An antibody Fv against a Paenibacillus copper amine oxidase N-terminal domain-containing protein

Target sequence: MNGNKLSVSSEPLIYQNTNLVPLREIAEGLGATLNYDNNSGTIGVTKGNSKMTLTIGSKIVFYNGSSETVSAAPKVIKGVTYVPAQVFARGLGAGIELDSIITL

Starting Fv: VH: EVQLVESGGGLVQPGGSLRLSCAASGFTFGNYGVHWVRQAPGKGLEWVASINLKDGSTSYADSVKGRFTISADTSKNTAYLQMNSLRAEDTAVYYCARDEYYYNSRGTPIIGMAYWGQGTLVTVSS VL: DIQMTQSPSSLSASVGDRVTITCRASQSIFSRLAWYQQKPGKAPKLLIYSASTLQSGVPSRFSGSRSGTDFTLTISSLQPEDFATYYCQQSFILDHPTFGQGTKVEIK

A model of the two together, with the target as the first chain:
């Protein structure tokens, strides 16, 4: 469990009643690497043996061969890829606290 | 030059209906949010409704939900506010405003409602 | 909904005065707050977004700051064209924006 403060240039927001957070800065802050496939709009996020796959515009998120339907699809909003904060707990085993700051 | 022009305001009796238009020019409809914001005489700004022009999703203030419908016709670069079951408390100047819900890779988004029309007055009175 | 509470509701000031207006959010909105100026008979004009970033074309005498859920608009030296009503607006809930009730700045 990290518990560290994360300084991001893109703050969280709510859209369609869902907390959305910046994918790249949080994933990289957790030590993950990202692989974007522009043809499919798919983003692979890998940390050790943990993998998750997100698709812009799809509510289906894959985790090492299983899937979950999330409350809002990953989106590009104002130049930033946003994802539901919930994907990090299942995909990377990381709780995200959203208050006045982002705590990993 | 980005412009938003509201029209369709006027005098209407309680229980009546009115449709406002927000004609846009100087930008391509489709990657923005459009908001209706109203201001009763001598009062502050009140958000009324929003539409995401890319996917058509809408949201409404509780005070108008079920009575007002926001819509858009992208072929005419125009958003609309259909107002039904009008009440005296709906009397206001109605503004439309643009916000960027989405950013594509080809532009720099403006954060906040940077573009406003000049408003159209709706008076609900017997 | 996120309630935005402005204070004061009105103030009187002279040209050259430093003016401070505050806005408090009912919950955390991070820095997702905008400030608007409105003159009588005119549409609102965006001054500041993201709590402290000046919109293009806005004079540098305007500034914004944040401390937790408290936000401040400051006019360092009030000019004749600055007599107006000022509104804050949270942009944290992107599809449900809410405004403060406004602060009227009047000539003394």
């Amino acid at each position: 469990m990290n518990g560290n403060k994360l300084s991001v240039s893109s703050e969280p927001l709510i859209y369609q009643n869902t907390n959305l957070v910046p994918l790249r800065e949080i994933a990289e802050g957790l030590g993950a690497t990202l692989n974007y496939d522009n043809n499919s709009g798919t983003i692979g996020v890998t940390k050790g043996n943990s993998k998750m796959t997100l698709t812009i515009g799809s509510k289906i998120v894959f985790y090492n061969g299983s899937s979950e339907t999330v409350s809002a699809a990953p989106k590009v909003i104002k130049g930033v890829t946003y994802v539901p904060a919930q994907v990090f707990a299942r995909g990377l085993g990381a709780g995200i606290e959203l208050d006045s700051i982002i705590t990993l | 030059e980005v412009q938003l022009v509201e029209s369709g305001g006027g005098l209407v009796q309680p229980g009546g209906s009115l449709r406002l238009s927000c004609a846009a020019s100087g930008f391509t409809f489709g990657n923005y949010g459009v908001h209706w914001v109203r201001q009763a005489p001598g009062k502050g700004l009140e958000w009324v409704a929003s539409i995401n022009l890319k996917d058509g999703s809408t949201s409404y203030a509780d005070s108008v939900k079920g009575r007002f419908t926001i819509s858009a016709d992208t072929s005419k670069n125009t958003a609309y506010l259909q107002m039904n079951s009008l009440r005296a408390e709906d009397t206001a100047v109605y503004y439309c405003a643009r916000d960027e819900y989405y950013y594509n890779s080809r532009g720099t988004p403006i954060i906040g409602m940077a573009y406003w029309g000049q408003g159209t007055l709706v008076t609900v009175s017997s | 909904d996120i309630q935005m509470t402005q204070s004061p509701s009105s103030l009187s000031a002279s040209v050259g005065d430093r003016v401070t207006i505050t806005c408090r959010a009912s919950q955390s909105i991070f820095s997702r707050l905008a400030w608007y100026q409105q003159k009588p008979g005119k549409a609102p004009k965006l001054l500041i977004y993201s709590a402290s970033t000046l919109q293009s074309g806005v004079p540098s005498r305007f500034s914004g700051s944040r401390s937790g859920t408290d936000f401040t608009l400051t006019i360092s030296s009030l000019q004749p064209e600055d007599f107006a009503t000022y509104y804050c607006q949270q942009s944290f809930i992107l599809d449900h924006p809410t405004f403060g009730q406004g602060t009227k700045v009047e000539i003394k």

The site centers on target residues E11 to Q16, where a loop runs into a strand, with K75, K78, Y82 and L98 nearby. In the starting design, CDR-L1 meets E11 and P12, CDR-L3 lies along I14, CDR-H2 reaches Y15, and CDR-H3 approaches the lysines. Antibody residues always carry VH or VL and are numbered sequentially along each chain; all other residues are the target's.

All structures and binding outcomes here come from computation, not experiment. Each trial modifies the best design so far, called the reference, and is compared with it.

1. VL I93S replaces a CDR-L3 isoleucine that rests against I14. Predicted binding is greatly improved, and this becomes the reference. Serine still touches I14, while VL R32 stops packing against P12 and VL R66 loses its salt bridge to E11. These changes do not explain the gain, though a smaller residue may let the loop settle more easily against the strand.

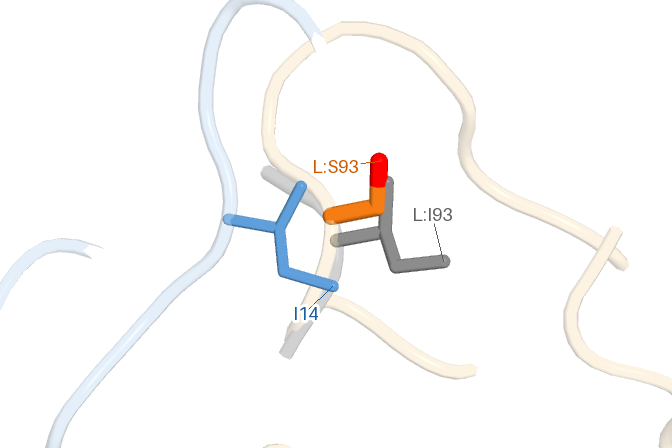
VL I93S beside target I14, with the old side chain in gray, the new one in orange and target residues in blue. Here and below, any dashes link polar atoms that lie close in one sampled model; the text follows the consensus of the predictions, so the two can differ.

2. VL L94F changes a leucine that contacts L13 and forms a backbone hydrogen bond with I14. The variant ranks far worse. It has no reliable pose, so its contacts cannot be read; a rigid ring may be too bulky where the two backbones meet.

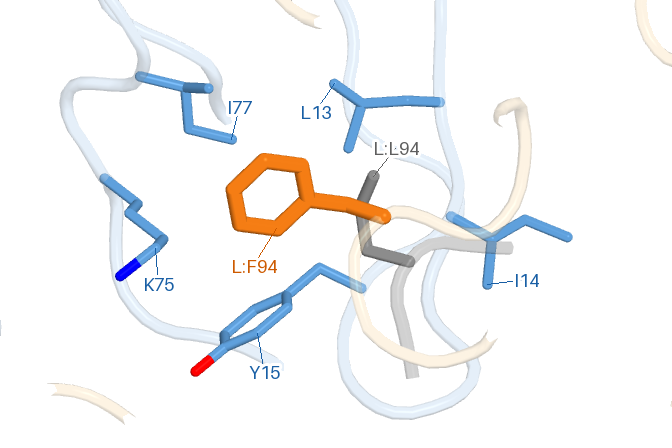
VL L94F with target L13, I14, Y15, K75 and I77.

3. VL D95T alters an aspartate that lies against Y15 and hydrogen-bonds to the Q16 backbone. Predicted binding is sharply reduced, and the complex cannot be placed with confidence. Threonine is uncharged and branches closer to the backbone, so it may be unable to reproduce that bond.

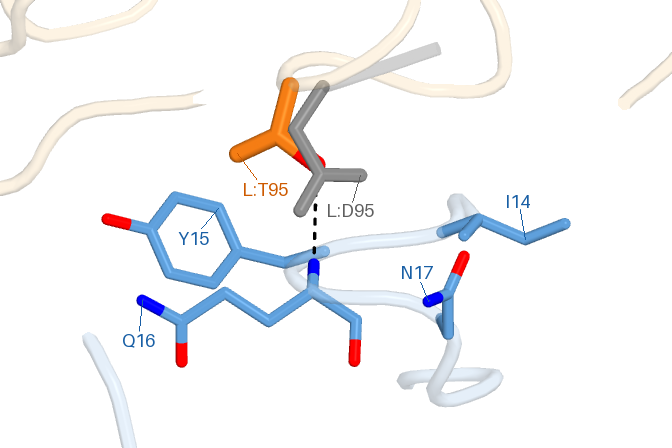
VL D95T with target I14, Y15, Q16 and N17.

4. VH N52D + VL D95N changes a CDR-H2 asparagine hydrogen-bonded to Y15, along with the aspartate at Y15 and Q16. The pair ranks worse. Both new residues keep the old contacts, and VH D52 adds packing against Y15 and a salt bridge to K75. The contacts do not account for the decline, and neither substitution is tested alone.

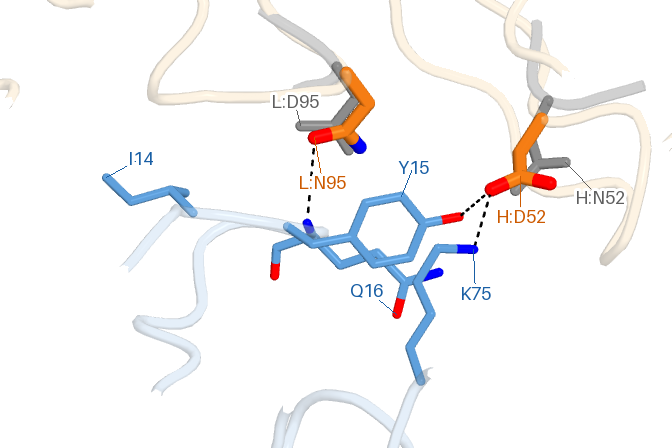
VH N52D + VL D95N with target I14, Y15, Q16 and K75.

5. VH I111L + VL S31G replaces an isoleucine that grazes K78 and a serine that hydrogen-bonds to E11 through both backbone and side chain. Predicted binding is much reduced. The leucine finds no lasting contact, and glycine keeps only the backbone bond. Losing the hydroxyl is a plausible cost, but the VH change may contribute.

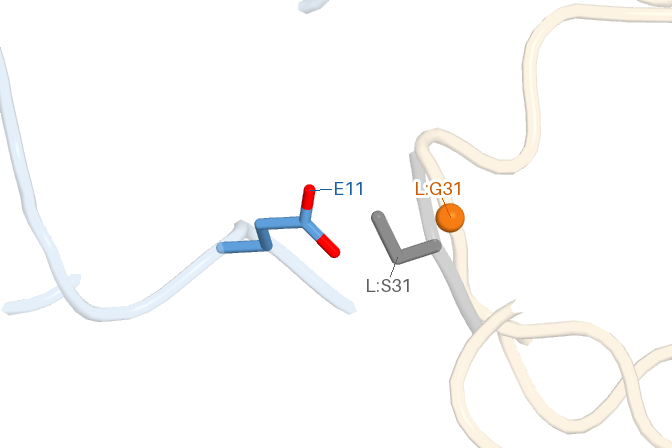
VL S31G beside target E11.

6. VL R32F replaces an arginine that hydrogen-bonds to Y82 and the backbones of E11 and P12, while lying against E11 and L13. This design ranks far worse and yields no dependable pose. Phenylalanine offers a packing surface but no side-chain hydrogen-bond donor, which probably leaves that polar network unsupported.

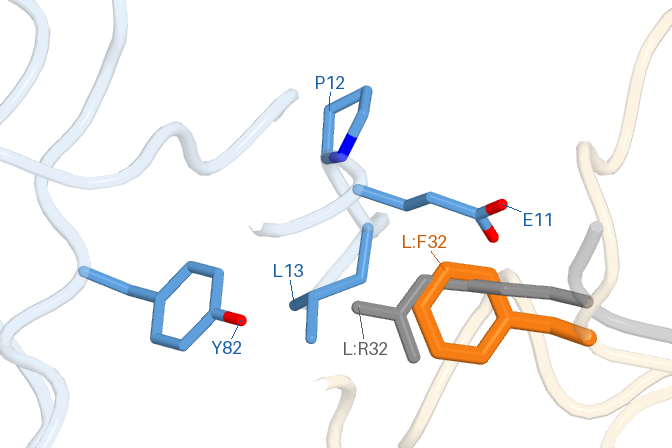
VL R32F with target E11, P12, L13 and Y82.

7. VL F30I changes the ring that covers E11, P12 and L98. Predicted binding is greatly reduced, with no trustworthy placement of the Fv. Isoleucine is also hydrophobic, so the likely requirement is the reach and flat face of the ring.

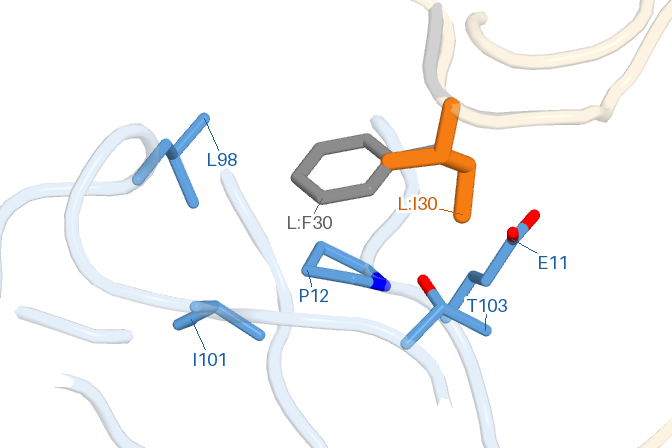
VL F30I laid onto the earlier design's pose, with target E11, P12, L98, I101 and T103.

8. VH N52G + VH Y101K replaces the asparagine bonded to Y15 and a tyrosine in faint contact with I77. The result ranks worse. Glycine makes no stable contact, and the lysine only brushes K78. Either the lost hydrogen bond or a positive charge near the target's lysines could be responsible.

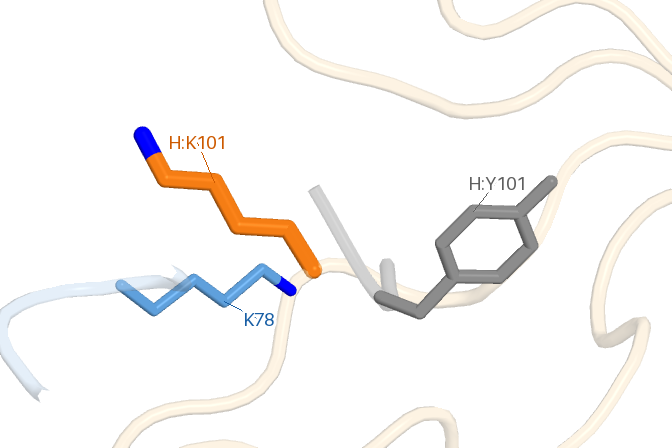
VH Y101K near target K78, with the old binder laid onto the new pose.

9. VH N104L + VL F30I changes an asparagine hydrogen-bonded to the G79 backbone and the ring over E11, P12 and L98. Predicted binding is strongly reduced, and the pose is uncertain. VL F30I does this alone in trial 7, so little can be learned about the leucine.

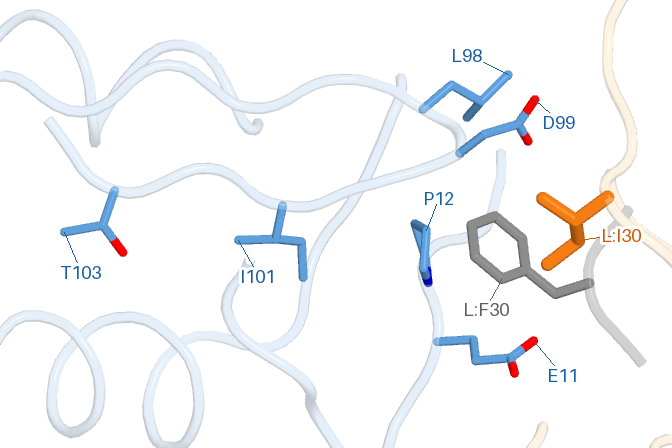
VL F30I with target E11, P12, L98, D99, I101 and T103.

10. VH P109R + VL S31G replaces a proline at the fringe of K78 and the serine bonded to E11. The combination ranks far worse, without a credible pose. Both trials containing VL S31G fare badly, but neither isolates it. Here arginine could also loosen CDR-H3 or repel K78.

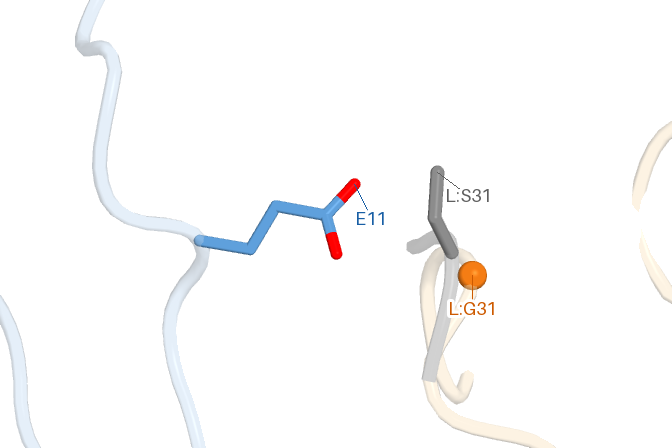
VL S31G and target E11.

11. VH S105Q + VL R32N alters a serine that skims K78 and G79 and the arginine engaging E11, P12, L13 and Y82. Predicted binding is heavily reduced, and no convincing complex emerges. Asparagine is polar but probably too short to span the arginine's partners, although the VH substitution cannot be cleared.

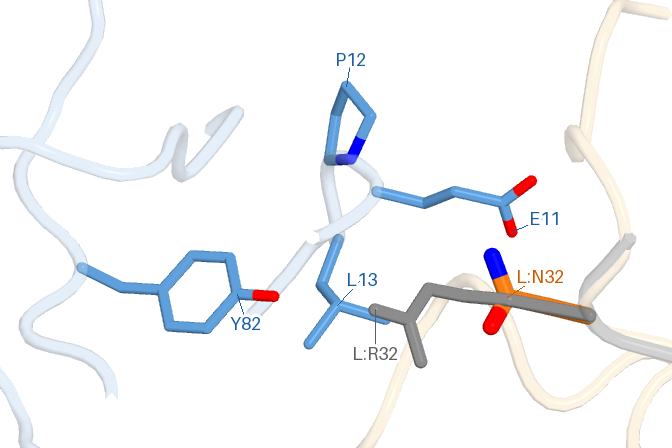
VL R32N with target E11, P12, L13 and Y82.

12. VH D55A changes a CDR-H2 aspartate in light contact with Y15 and K75. It ranks worse. Alanine still grazes Y15 but no longer reaches K75. Charges attract without close packing, so the carboxylate may matter more than its light contact suggests.

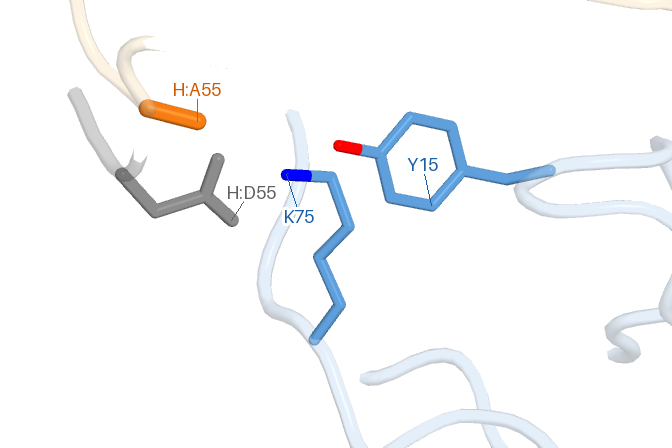
VH D55A with target Y15 and K75.

13. VH T108I replaces a CDR-H3 threonine that only just reaches K78. Predicted binding is greatly reduced. Isoleucine gains contact with L13 and Y82, which by itself does not explain the loss. VL R32 uses those same residues, so crowding is one possibility.

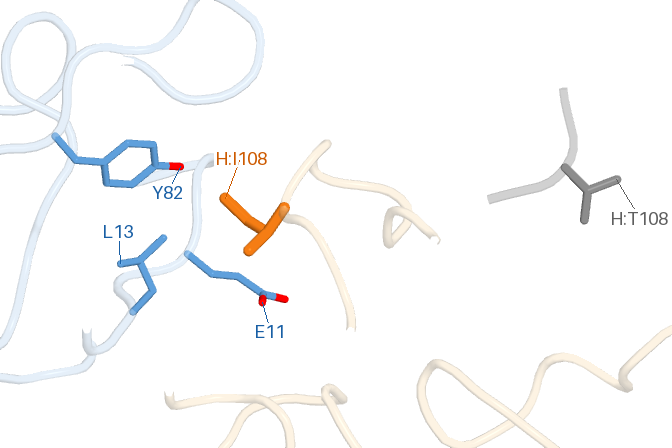
VH T108I with target E11, L13 and Y82, with the old binder laid onto the new pose.

14. VL F92N changes a phenylalanine that spreads over P12, L13 and I14 and bonds backbone to backbone with I14. The variant ranks far worse. The backbone bond survives, but the packing disappears, VL F30 leaves L98, and VL S31 loses its bonds to E11. The ring appears both to cover nonpolar surface and to help position CDR-L1.

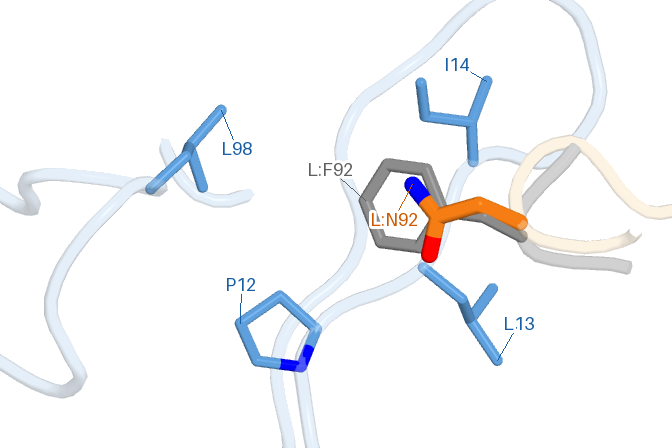
VL F92N with target P12, L13, I14 and L98.

15. VL R32W replaces the arginine bonded to Y82 and the E11 and P12 backbones. Predicted binding is much reduced. Tryptophan contacts E11, L13 and K78 and keeps the P12 bond, but not those to E11 and Y82. Elsewhere, VL S50 bonds to K78, VL R66 regains its E11 salt bridge, and VL S93 leaves I14. Together with trials 6 and 11, this suggests that arginine's combination of length, charge and hydrogen-bond donors is hard to replace.

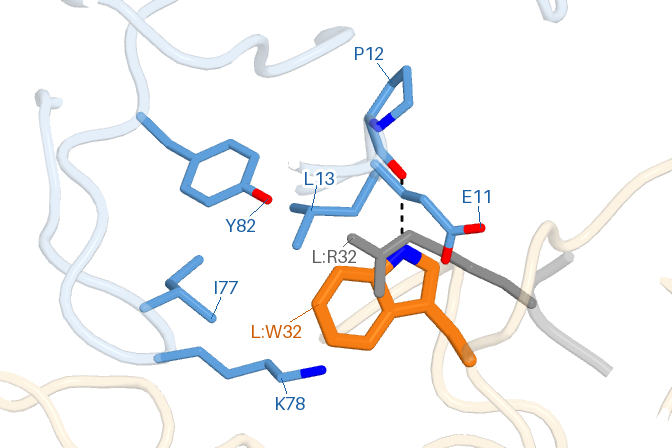
VL R32W with target E11, P12, L13, I77, K78 and Y82.

16. VL S93D changes the serine resting against I14. This ranks far worse. Aspartate still touches I14, but the pose shifts. A charge beside a hydrophobic side chain is probably costly, and since serine also outranks isoleucine, the position seems to prefer something small and neutral.

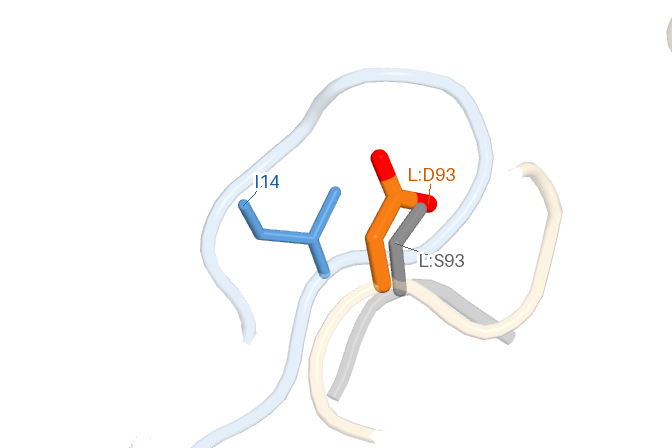
VL S93D beside target I14.

17. VH N52D + VL L94I changes the asparagine bonded to Y15 and the leucine that touches L13 and bonds to the I14 backbone. Predicted binding is improved, and the pair becomes the reference. VH D52 trades the Y15 bond for a salt bridge to K75, and VH Y102 gains contact with that lysine. VL I94 keeps the old contacts and adds Y15, perhaps fitting where phenylalanine is too large. Neither substitution can take sole credit, especially as VH N52D also appears in the worse-ranking pair of trial 4.

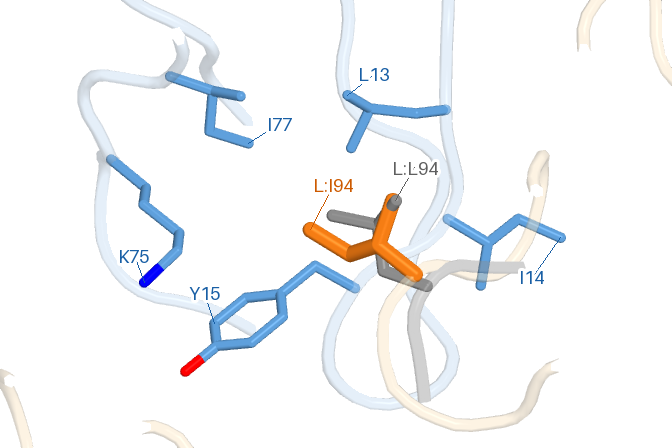
VL L94I with target L13, I14, Y15, K75 and I77.

18. VH N104T replaces an asparagine that, in the current reference, only brushes K78. Predicted binding is essentially unchanged, and the reference stays. Threonine makes the same marginal contact, consistent with a peripheral position that tolerates either small polar residue.

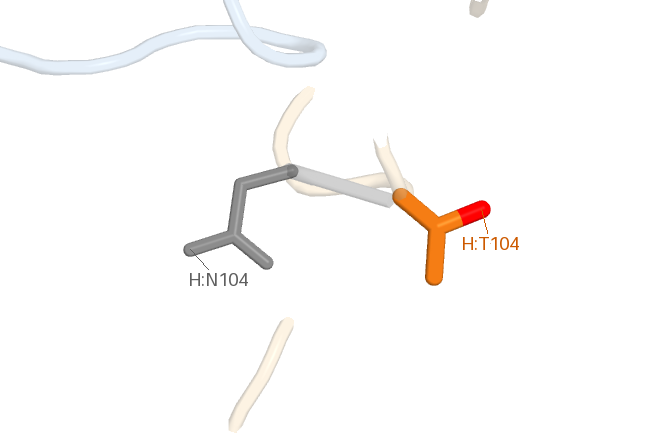
VH N104T with the old binder laid onto the new pose, where no target residue is close enough to be drawn.

The best design overall comes from trial 17 and carries VH N52D + VL I93S + VL L94I. It ranks far better than the start, and its predicted interface is moderately confident.

Final Fv: VH: EVQLVESGGGLVQPGGSLRLSCAASGFTFGNYGVHWVRQAPGKGLEWVASIDLKDGSTSYADSVKGRFTISADTSKNTAYLQMNSLRAEDTAVYYCARDEYYYNSRGTPIIGMAYWGQGTLVTVSS VL: DIQMTQSPSSLSASVGDRVTITCRASQSIFSRLAWYQQKPGKAPKLLIYSASTLQSGVPSRFSGSRSGTDFTLTISSLQPEDFATYYCQQSFSIDHPTFGQGTKVEIK

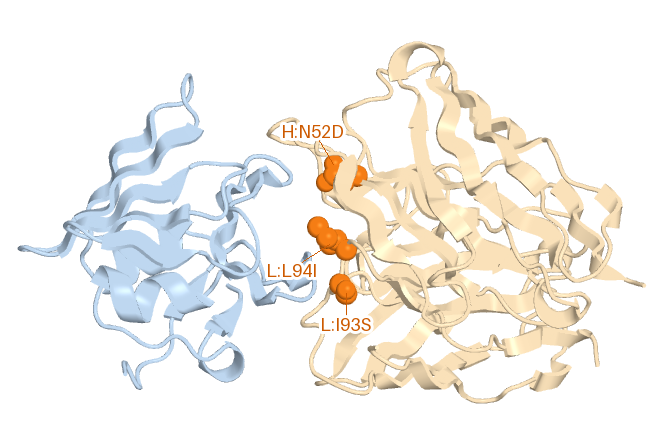
The whole final complex, with the target in pale blue, the binder in pale orange and the side chains that differ from the start as orange spheres.

The predictions favor a binder that grips E11 to Q16 with its light chain. They favor aromatic rings at VL F30 and VL F92 over the surface around P12, and arginine at VL R32 to link the target backbone with Y82. Serine at VL S31 appears useful for bonding E11, though it is never tested alone. Along the strand, VL F92 and VL I94 bond to the I14 backbone, and the preferred side chains are small and neutral at VL 93, aliphatic at VL 94 and aspartate at VL 95.

On the heavy chain, the predictions favor acidic residues facing K75: VH D52 and VH D55 both form salt bridges to it in the final model, with direct support only for VH D55. VH D55 and VH S57 also hydrogen-bond to Y15, while CDR-H3 contacts K75, K78 and G79.

The changes to avoid are removing either VL ring, replacing VL R32, and placing an acid at VL 93, phenylalanine at VL 94, threonine at VL 95 or isoleucine at VH 108. On this target, extra contacts alone are a poor guide to better predicted binding.